# A helical minibinder against a Leuconostoc tetratricopeptide repeat domain

The target was a tetratricopeptide repeat domain from Leuconostoc: MMTTQDNILLKSAIKMRHEKEFKASNRILKKLDAKYPLNANIQYQYAWSFDILGQEREAVPHYYAAIDNNGLESVDLENAYLGLGSTLRSIGSYDESLDILSKGTELFPTNNALKVFKGMTLYNLKRFKESSTILLQCLIETSEDTDIKSYAKALGLYSQDLDQTF

The starting design was a 64-residue minibinder: MARELAEKFTLDELVKLLAIAKDNAEYYSEELYETGSEEARQKYDAAYALVTELYKAIKEVRER

Folding the sequences together gives this model.
Amino acid sequence: MMTTQDNILLKSAIKMRHEKEFKASNRILKKLDAKYPLNANIQYQYAWSFDILGQEREAVPHYYAAIDNNGLESVDLENAYLGLGSTLRSIGSYDESLDILSKGTELFPTNNALKVFKGMTLYNLKRFKESSTILLQCLIETSEDTDIKSYAKALGLYSQDLDQTF
Amino acid sequence: MARELAEKFTLDELVKLLAIAKDNAEYYSEELYETGSEEARQKYDAAYALVTELYKAIKEVRER
Repeated sequence: MMTTQDNILLKSAIKMRHEKEFKASNRILKKLDAKYPLNANIQYQYAWSFDILGQEREAVPHYYAAIDNNGLESVDLENAYLGLGSTLRSIGSYDESLDILSKGTELFPTNNALKVFKGMTLYNLKRFKESSTILLQCLIETSEDTDIKSYAKALGLYSQDLDQTF
Repeated sequence: MARELAEKFTLDELVKLLAIAKDNAEYYSEELYETGSEEARQKYDAAYALVTELYKAIKEVRER
């Protein structure tokens, strides 16, 4: 269990991030990580601080720890899946990215950002049909454009087999 | 690797190894920053991969 003082320190690190003091925030989180290496909230914030600094490789283990140690509220868990999936993709770890994003879309089926990142990772894996299918279905589901909506039924049919000709 | 680590080490041992692995990863991160070499990059990548595998091993032990 975190002490009251260390909880205040965690809030200070988050405040520093909002004030764009990213390195200072990361240094505080490093101290908290050393003391509470299995605390999911600390791992999530530490991973995020590395992502903001462009240190994606450093962020990866802490994102995994945040997800795997349980204790994140649903919104933060959702964001941790997205963050990890995106970060893994950015460093070229496409198979791991797809695994994480697939789990994320299963757990959070209404999160369209997870679907978009999964589609991009599928593209990187050269699984172009699957990539196009998920992105097109996401477009159909989320578009408020009346021209796109007027074709939603046809687009839905085509998304199931884009290689089909007539 | 995570399964092998989980079979070989206790939770307490894995947490100690995790602290050592994080220190090593920081060392290789600094070496990569200073040199920029492909050799340094490979060590940096391996060091952070080990930190990840240790966290996965800890999860596996805790779920037994």

The target's site had a largely nonpolar centre formed by Pro37, Leu38, Pro61, Tyr64 and Ala65. Around it lay polar side chains, among them Lys30, Asp33, Gln43, Asp68, Asn69 and the oppositely charged neighbours Arg57 and Glu58. The binder laid helix 3 across this surface, while helix 2 supplied salt bridges alongside.

All structures and changes in binding described here came from computation rather than measurement. Each trial altered the parent sequence, meaning the best design found up to that point.

## Trial 1: A19V, T52S and R62E

Together, A19V, T52S and R62E pushed predicted binding sharply downward and were discarded. In binder helix 3, Thr52 had rested against target Pro61 and Tyr64, and Arg62 had hydrogen-bonded to target Asn69. Ala19, in helix 2, had no steady target contact. The variant could not be placed reliably, so the lost threonine methyl and the reversed charge were only possible causes.

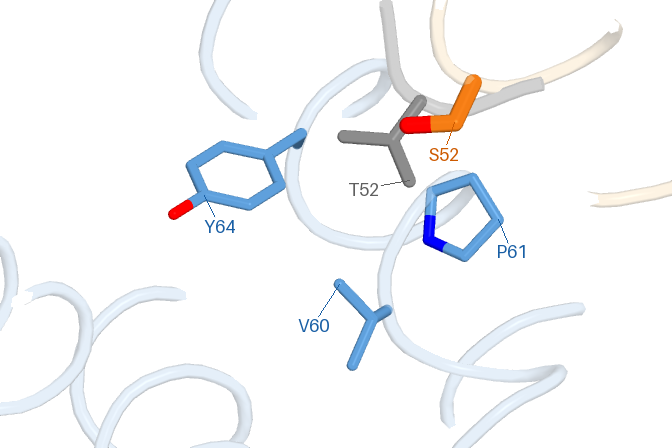
T52S near target Val60, Pro61 and Tyr64, with the old side chain gray, the new one orange and target residues blue. Throughout, dashed lines are the polar contacts of just the one model drawn; the text counts only contacts that most of the models share.

## Trial 2: Y44D and Y48E

Against the target, the Y44D/Y48E form was predicted to perform far worse than the parent sequence, which was retained. Both helix 3 tyrosines had lain against target Arg57 and Glu58, with Tyr44 also hydrogen-bonding to Glu58. Both new carboxylates sat close to that same glutamate, and binder Asp45 lost its packing against target Arg57. Charge repulsion probably compounded the loss of aromatic surface.

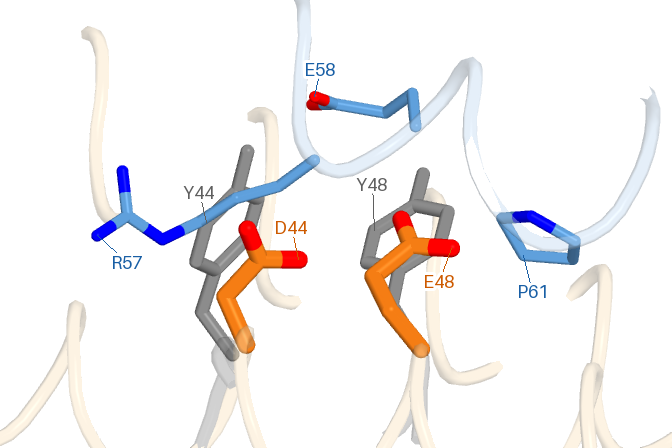
Y44D and Y48E beside target Arg57, Glu58 and Pro61.

## Trial 3: S29R and R62K

The S29R/R62K variant was expected to bind more tightly than the parent sequence, and replaced it. In binder helix 2, Ser29 had only grazed target Glu58, whereas the longer arginine packed against it. Binder Lys62 preserved the hydrogen bond to target Asn69, lysine being a donor like arginine. This trial alone could not apportion the gain.

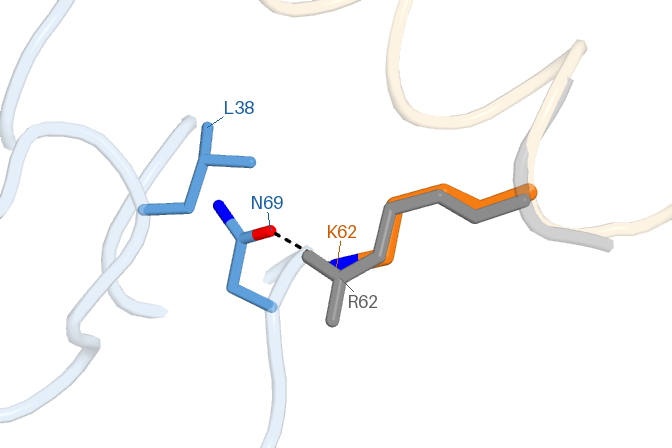
R62K with target Leu38 and Asn69.

## Trial 4: Y48F and K62T

Y48F and K62T left the binder's modelled hold much looser than that of the parent sequence, and neither was kept. Binder Tyr48 had packed against target Glu58, and Lys62 had reached target Asn69. No dependable structure of the complex emerged. Removing the tyrosine hydroxyl beside a charged surface, or shortening the donor at position 62, might each have been costly.

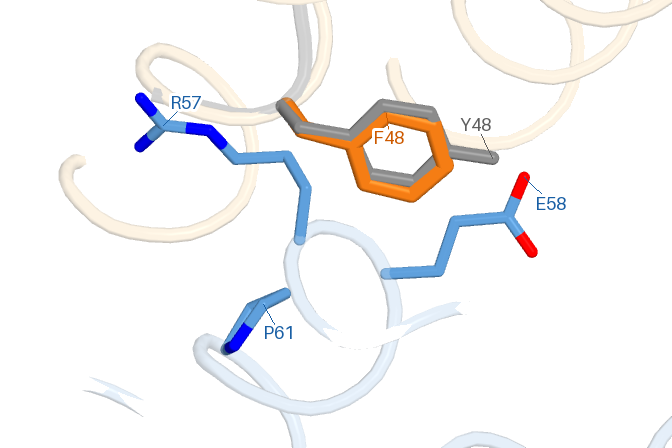
Y48F near target Arg57, Glu58 and Pro61.

## Trial 5: V51I and Y55R

The combination of V51I and Y55R was computed to be strongly unfavorable for binding and was dropped. In binder helix 3, Val51 had touched target Pro61. Binder Tyr55 had packed against target Leu38, Pro61 and Ala65 while hydrogen-bonding to Gln43 and the Pro37 backbone. A flexible, charged arginine seemed ill suited to that double role, although the variant's placement was uncertain and V51I might have contributed.

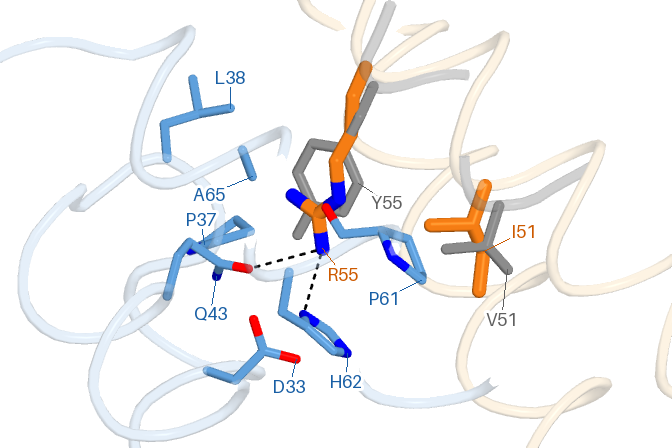
Y55R and V51I among target Pro37, Leu38, Gln43, Pro61 and Ala65.

## Trial 6: D45E and V51L

D45E and V51L moved predicted binding upward, and both entered the parent sequence. Each lengthened a helix 3 side chain while keeping its partner: binder Glu45 retained the packing and salt bridge with target Arg57, and Leu51 still met target Pro61. A salt bridge from binder Lys56 to target Glu96 disappeared. Greater reach may have improved the fit, but no new contact explained the gain.

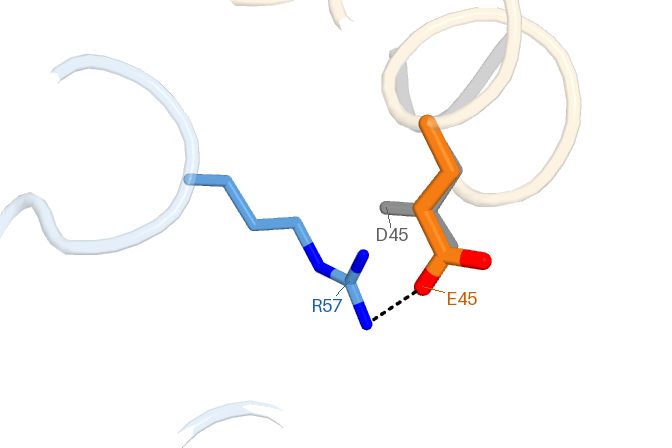
D45E beside target Arg57.

## Trial 7: R29T and Y55K

In the calculations, the R29T/Y55K form performed far worse than the parent sequence and was set aside. It gave up the arginine that lay against target Glu58 and the ring that covered target Leu38, Pro61 and Ala65. No convincing binding arrangement was found. Lysine, like arginine, probably lacked the broad, uncharged surface suited to that patch.

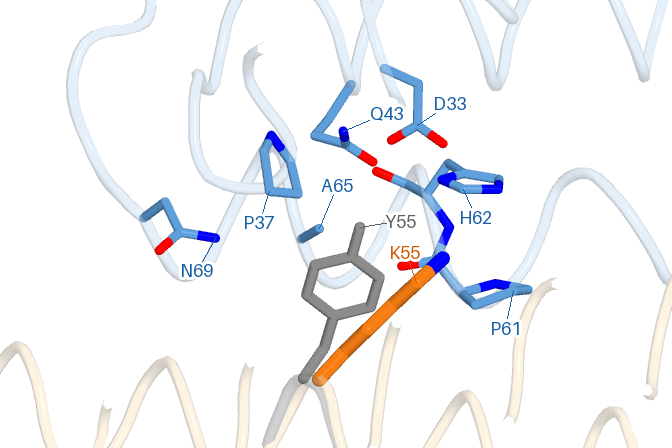
Y55K laid onto the earlier design's pose, near target Pro37, Gln43, Pro61 and Ala65.

## Trial 8: Y44R and E45D

The Y44R/E45D variant was expected to bind about as well as the parent sequence, which stayed in place. Binder Arg44 exchanged the tyrosine's packing for a salt bridge with target Glu58, but also brought positive charge near target Arg57. Attraction and repulsion may have roughly cancelled. Binder Asp45 still paired with target Arg57, and Lys22 gained packing against target Asp33.

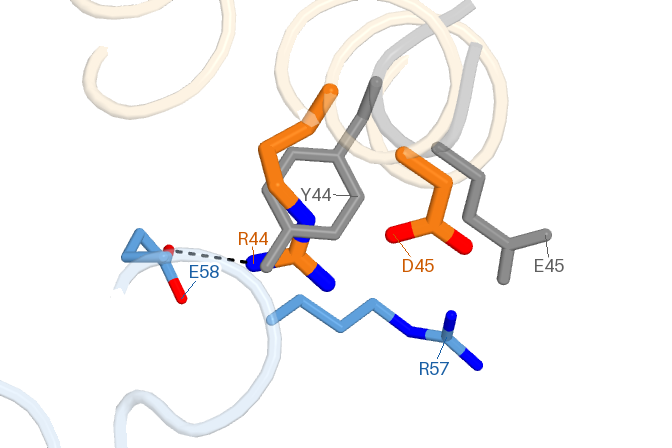
Y44R and E45D facing target Arg57 and Glu58.

## Trial 9: A2S and R29S

A2S and R29S left the predicted hold on the target essentially as it was, and the parent sequence was unchanged. Binder position 2, in helix 1, made no lasting target contact in either form, while Ser29 again merely brushed target Glu58. The arginine's packing therefore appeared dispensable, suggesting that R62K had mattered more in trial 3.

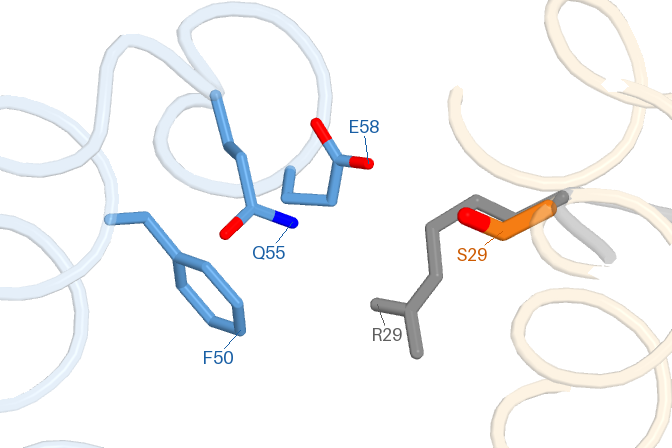
R29S near target Phe50, Gln55 and Glu58.

## Trial 10: V15I, R29S and Y33A

Jointly, V15I, R29S and Y33A were predicted to be favorable for binding, and all three helix 2 substitutions were carried forward. Binder Val15 had only skimmed target Pro37 and Leu38, whereas the larger isoleucine packed against Leu38. Binder Tyr55 also regained a hydrogen bond to target Asp33 seen in the starting design. These contacts plausibly helped, but no substitution was isolated. Binder Ser29 scarcely met target Glu58, and position 33 had no steady partner before or after.

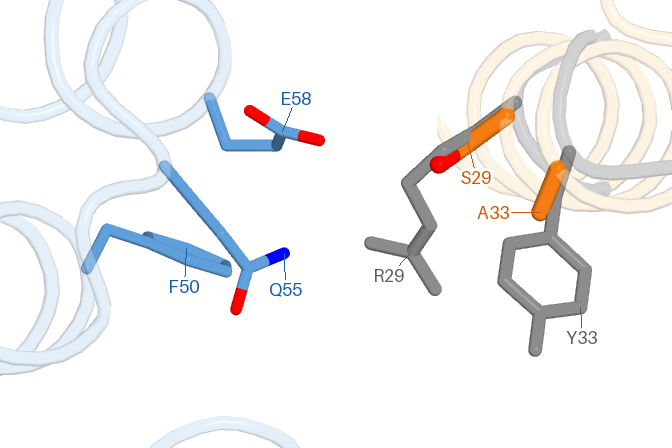
R29S and Y33A with target Phe50, Gln55 and Glu58.

## Trial 11: I15V, L51W and Y55S

I15V, L51W and Y55S drove computed binding steeply downward and were rejected. Binder Val15 packed against target Pro37 and Leu38, and Trp51 spanned target Pro61 and His62, but Ser55 kept none of the tyrosine's contacts. Binder Glu45, Tyr48 and Thr52 also lost or exchanged packing partners, suggesting that helix 3 had shifted. Serine offered a hydroxyl, but apparently lacked the reach to use it.

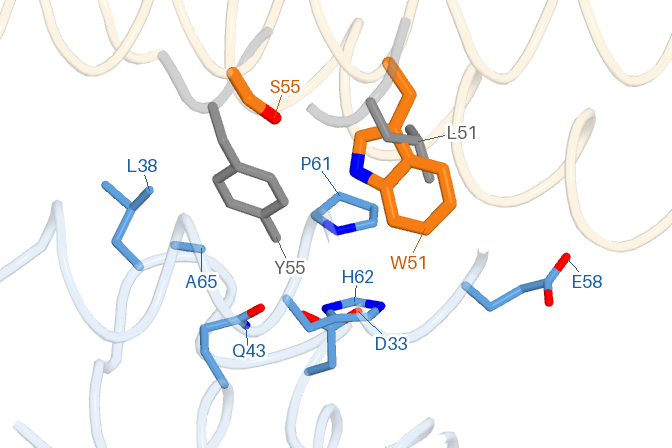
Y55S and L51W near target Leu38, Gln43, Pro61, His62 and Ala65.

## Trial 12: K22E and Y48Q

The K22E/Y48Q form was predicted to fare much worse than the parent sequence and was not retained. Binder Lys22, in helix 2, had formed a salt bridge with target Asp33, which a glutamate would tend to repel. Glutamine at position 48 removed the ring lying against target Arg57 and Glu58. Both explanations remained inferences, because the complex could not be modelled with confidence.

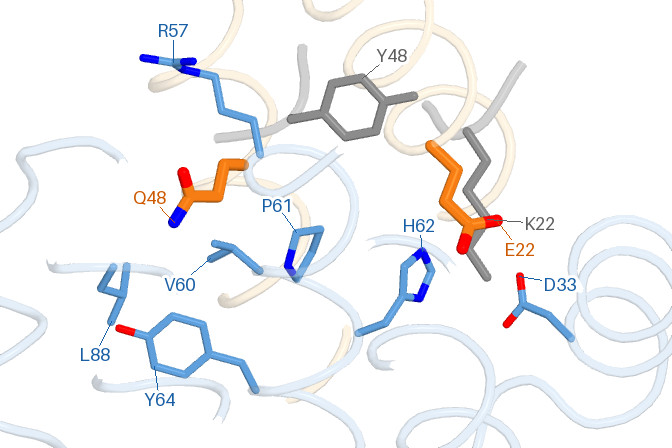
Y48Q and K22E with target Asp33, Arg57, Pro61 and Tyr64.

## Trial 13: Y48N and K62T

The Y48N/K62T variant was expected to bind far less tightly than the parent sequence and was discarded. Its position on the target was unresolved. Asparagine presumably covered less of target Arg57 and Glu58, while threonine may have fallen short of target Asn69. Because trial 4 also contained K62T, that shared substitution could have accounted for both losses.

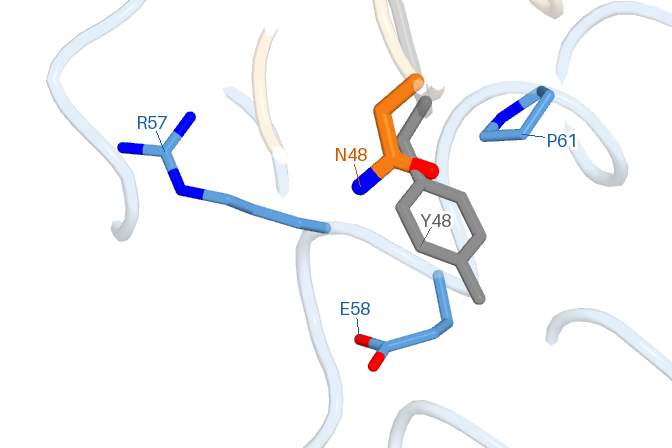
Y48N superimposed on the earlier design's pose, beside target Arg57, Glu58 and Pro61.

## Trial 14: E45Y, Y48F and Y55R

E45Y, Y48F and Y55R left the computed grip much looser, so the parent sequence stood. The binder lost the carboxylate that paired with target Arg57, the hydroxyl of Tyr48, and the central ring that met target Leu38, Pro61 and Ala65. With no trustworthy model of the complex, these effects could not be separated.

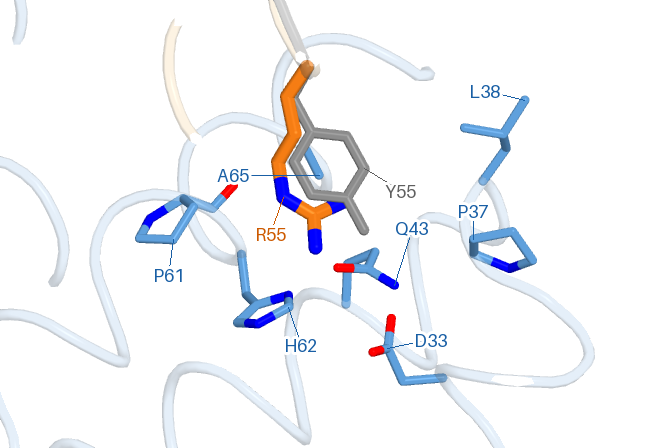
Y55R laid onto the earlier design's pose, among target Asp33, Leu38, Gln43 and Pro61.

## Trial 15: L51F and K62G

The pairing of L51F and K62G was predicted to be highly unfavorable for binding and went no further. A rigid phenylalanine may have fitted target Pro61 less readily than leucine. Glycine removed the side chain that bonded to target Asn69, and it also tends to destabilize helices. The variant yielded no reliable bound structure to distinguish these possibilities.

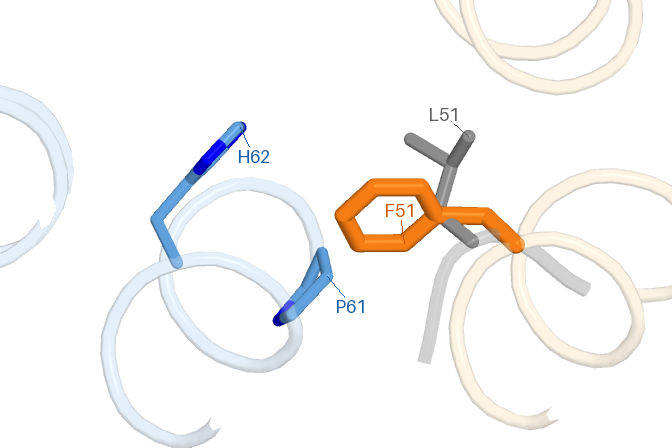
L51F overlaid on the earlier design's pose, next to target Pro61 and His62.

## Trial 16: Y44R, T52S and Y55R

Y44R, T52S and Y55R sent predicted binding far below that of the parent sequence, and none was adopted. The binding geometry was uncertain. Since Y44R had been tolerated alongside E45D, suspicion fell more on the smaller side chain facing target Pro61 and Tyr64, and on the loss of binder Tyr55 with its packing and hydrogen bonds.

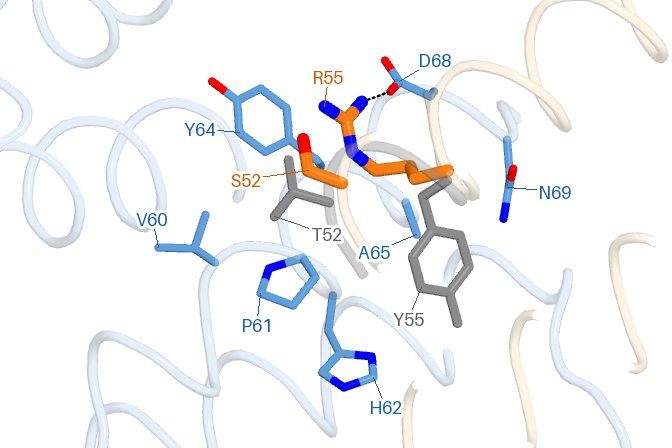
Y55R and T52S near target Pro61, Tyr64, Ala65 and Asp68.

## Trial 17: K22L, E26Q and K56M

As modelled, the K22L/E26Q/K56M form performed far worse than the parent sequence and was dropped. Binder Lys22 and Glu26 had tied helix 2 to target Asp33 and Lys30, respectively, while binder Lys56 had leaned on target Tyr64. Methionine could plausibly supply similar packing, which made the neutralized salt bridges the likelier cause, though no clear placement of the variant supported this.

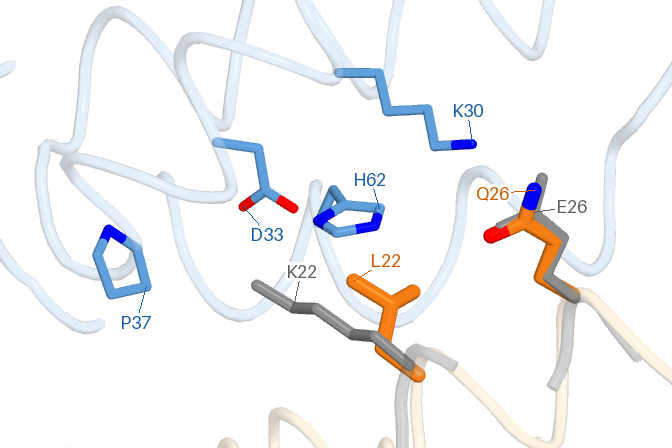
K22L and E26Q laid onto the earlier design's pose, near target Lys30 and Asp33.

## Trial 18: E45Y and T52S

The E45Y/T52S variant was expected to bind much less tightly than the parent sequence and was not kept. Binder Tyr45 still packed against target Arg57 but could not form the salt bridge. Binder Ser52 kept its contacts with target Pro61 and Tyr64, and Lys56 recovered its bridge to target Glu96. The missing charge at position 45 seemed the clearest cause, although every variant containing T52S had fared badly.

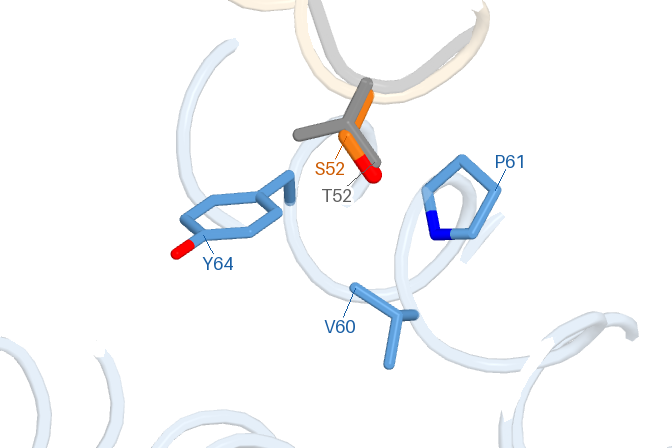
T52S beside target Val60, Pro61 and Tyr64.

## The resulting design

The best design arose in trial 10 and was predicted to bind far better than the starting design. It carried V15I, Y33A, D45E, V51L and R62K, with position 29 back at serine, and its interface was modelled with confidence.

Its sequence was: MARELAEKFTLDELIKLLAIAKDNAEYYSEELAETGSEEARQKYEAAYALLTELYKAIKEVKER

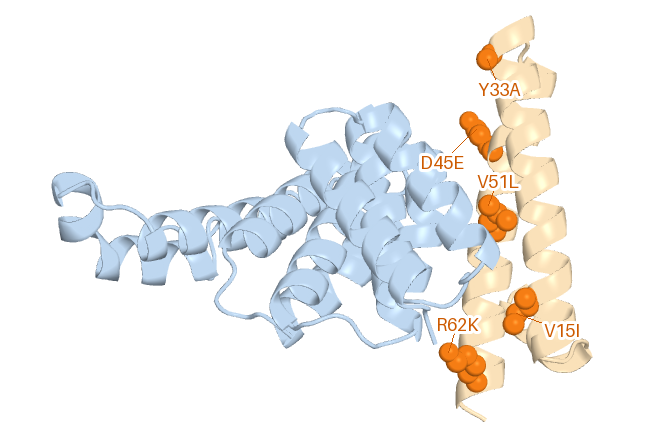
The whole final complex, with the target pale blue, the binder pale orange and side chains that differ from the start as orange spheres.

## What the target asked of a binder

The predictions favored an interface centred on binder Tyr55, whose ring covered target Leu38, Pro61 and Ala65 while its hydroxyl reached the polar groups nearby. Every variant with arginine, lysine or serine there fared far worse, though always with other substitutions present. Around it, the best design placed moderate aliphatic side chains, with Ile15 and Ile58 against target Leu38 and Leu51 against target Pro61. Binder Thr52 and Lys56 extended the packing to target Tyr64.

At target Arg57 and Glu58, the predictions favored an acidic residue at binder position 45, tyrosine at 48, and tyrosine or possibly arginine at 44. Elsewhere on the rim they favored complementary partners: binder Lys22 for target Asp33, binder Glu26 for target Lys30, and a long donor such as Lys62 for target Asn69. Binder Lys59 paired with target Asp68 but, like Ile58, was never varied.

The changes to avoid, as far as combined substitutions could show, were replacing Tyr55 or Tyr48, placing acids at binder positions 44 and 48, removing the paired charges at 22, 26 and 45, and shortening the side chains at 52 or 62. Aromatic residues at 51 likewise appeared only in variants with much weaker predicted binding.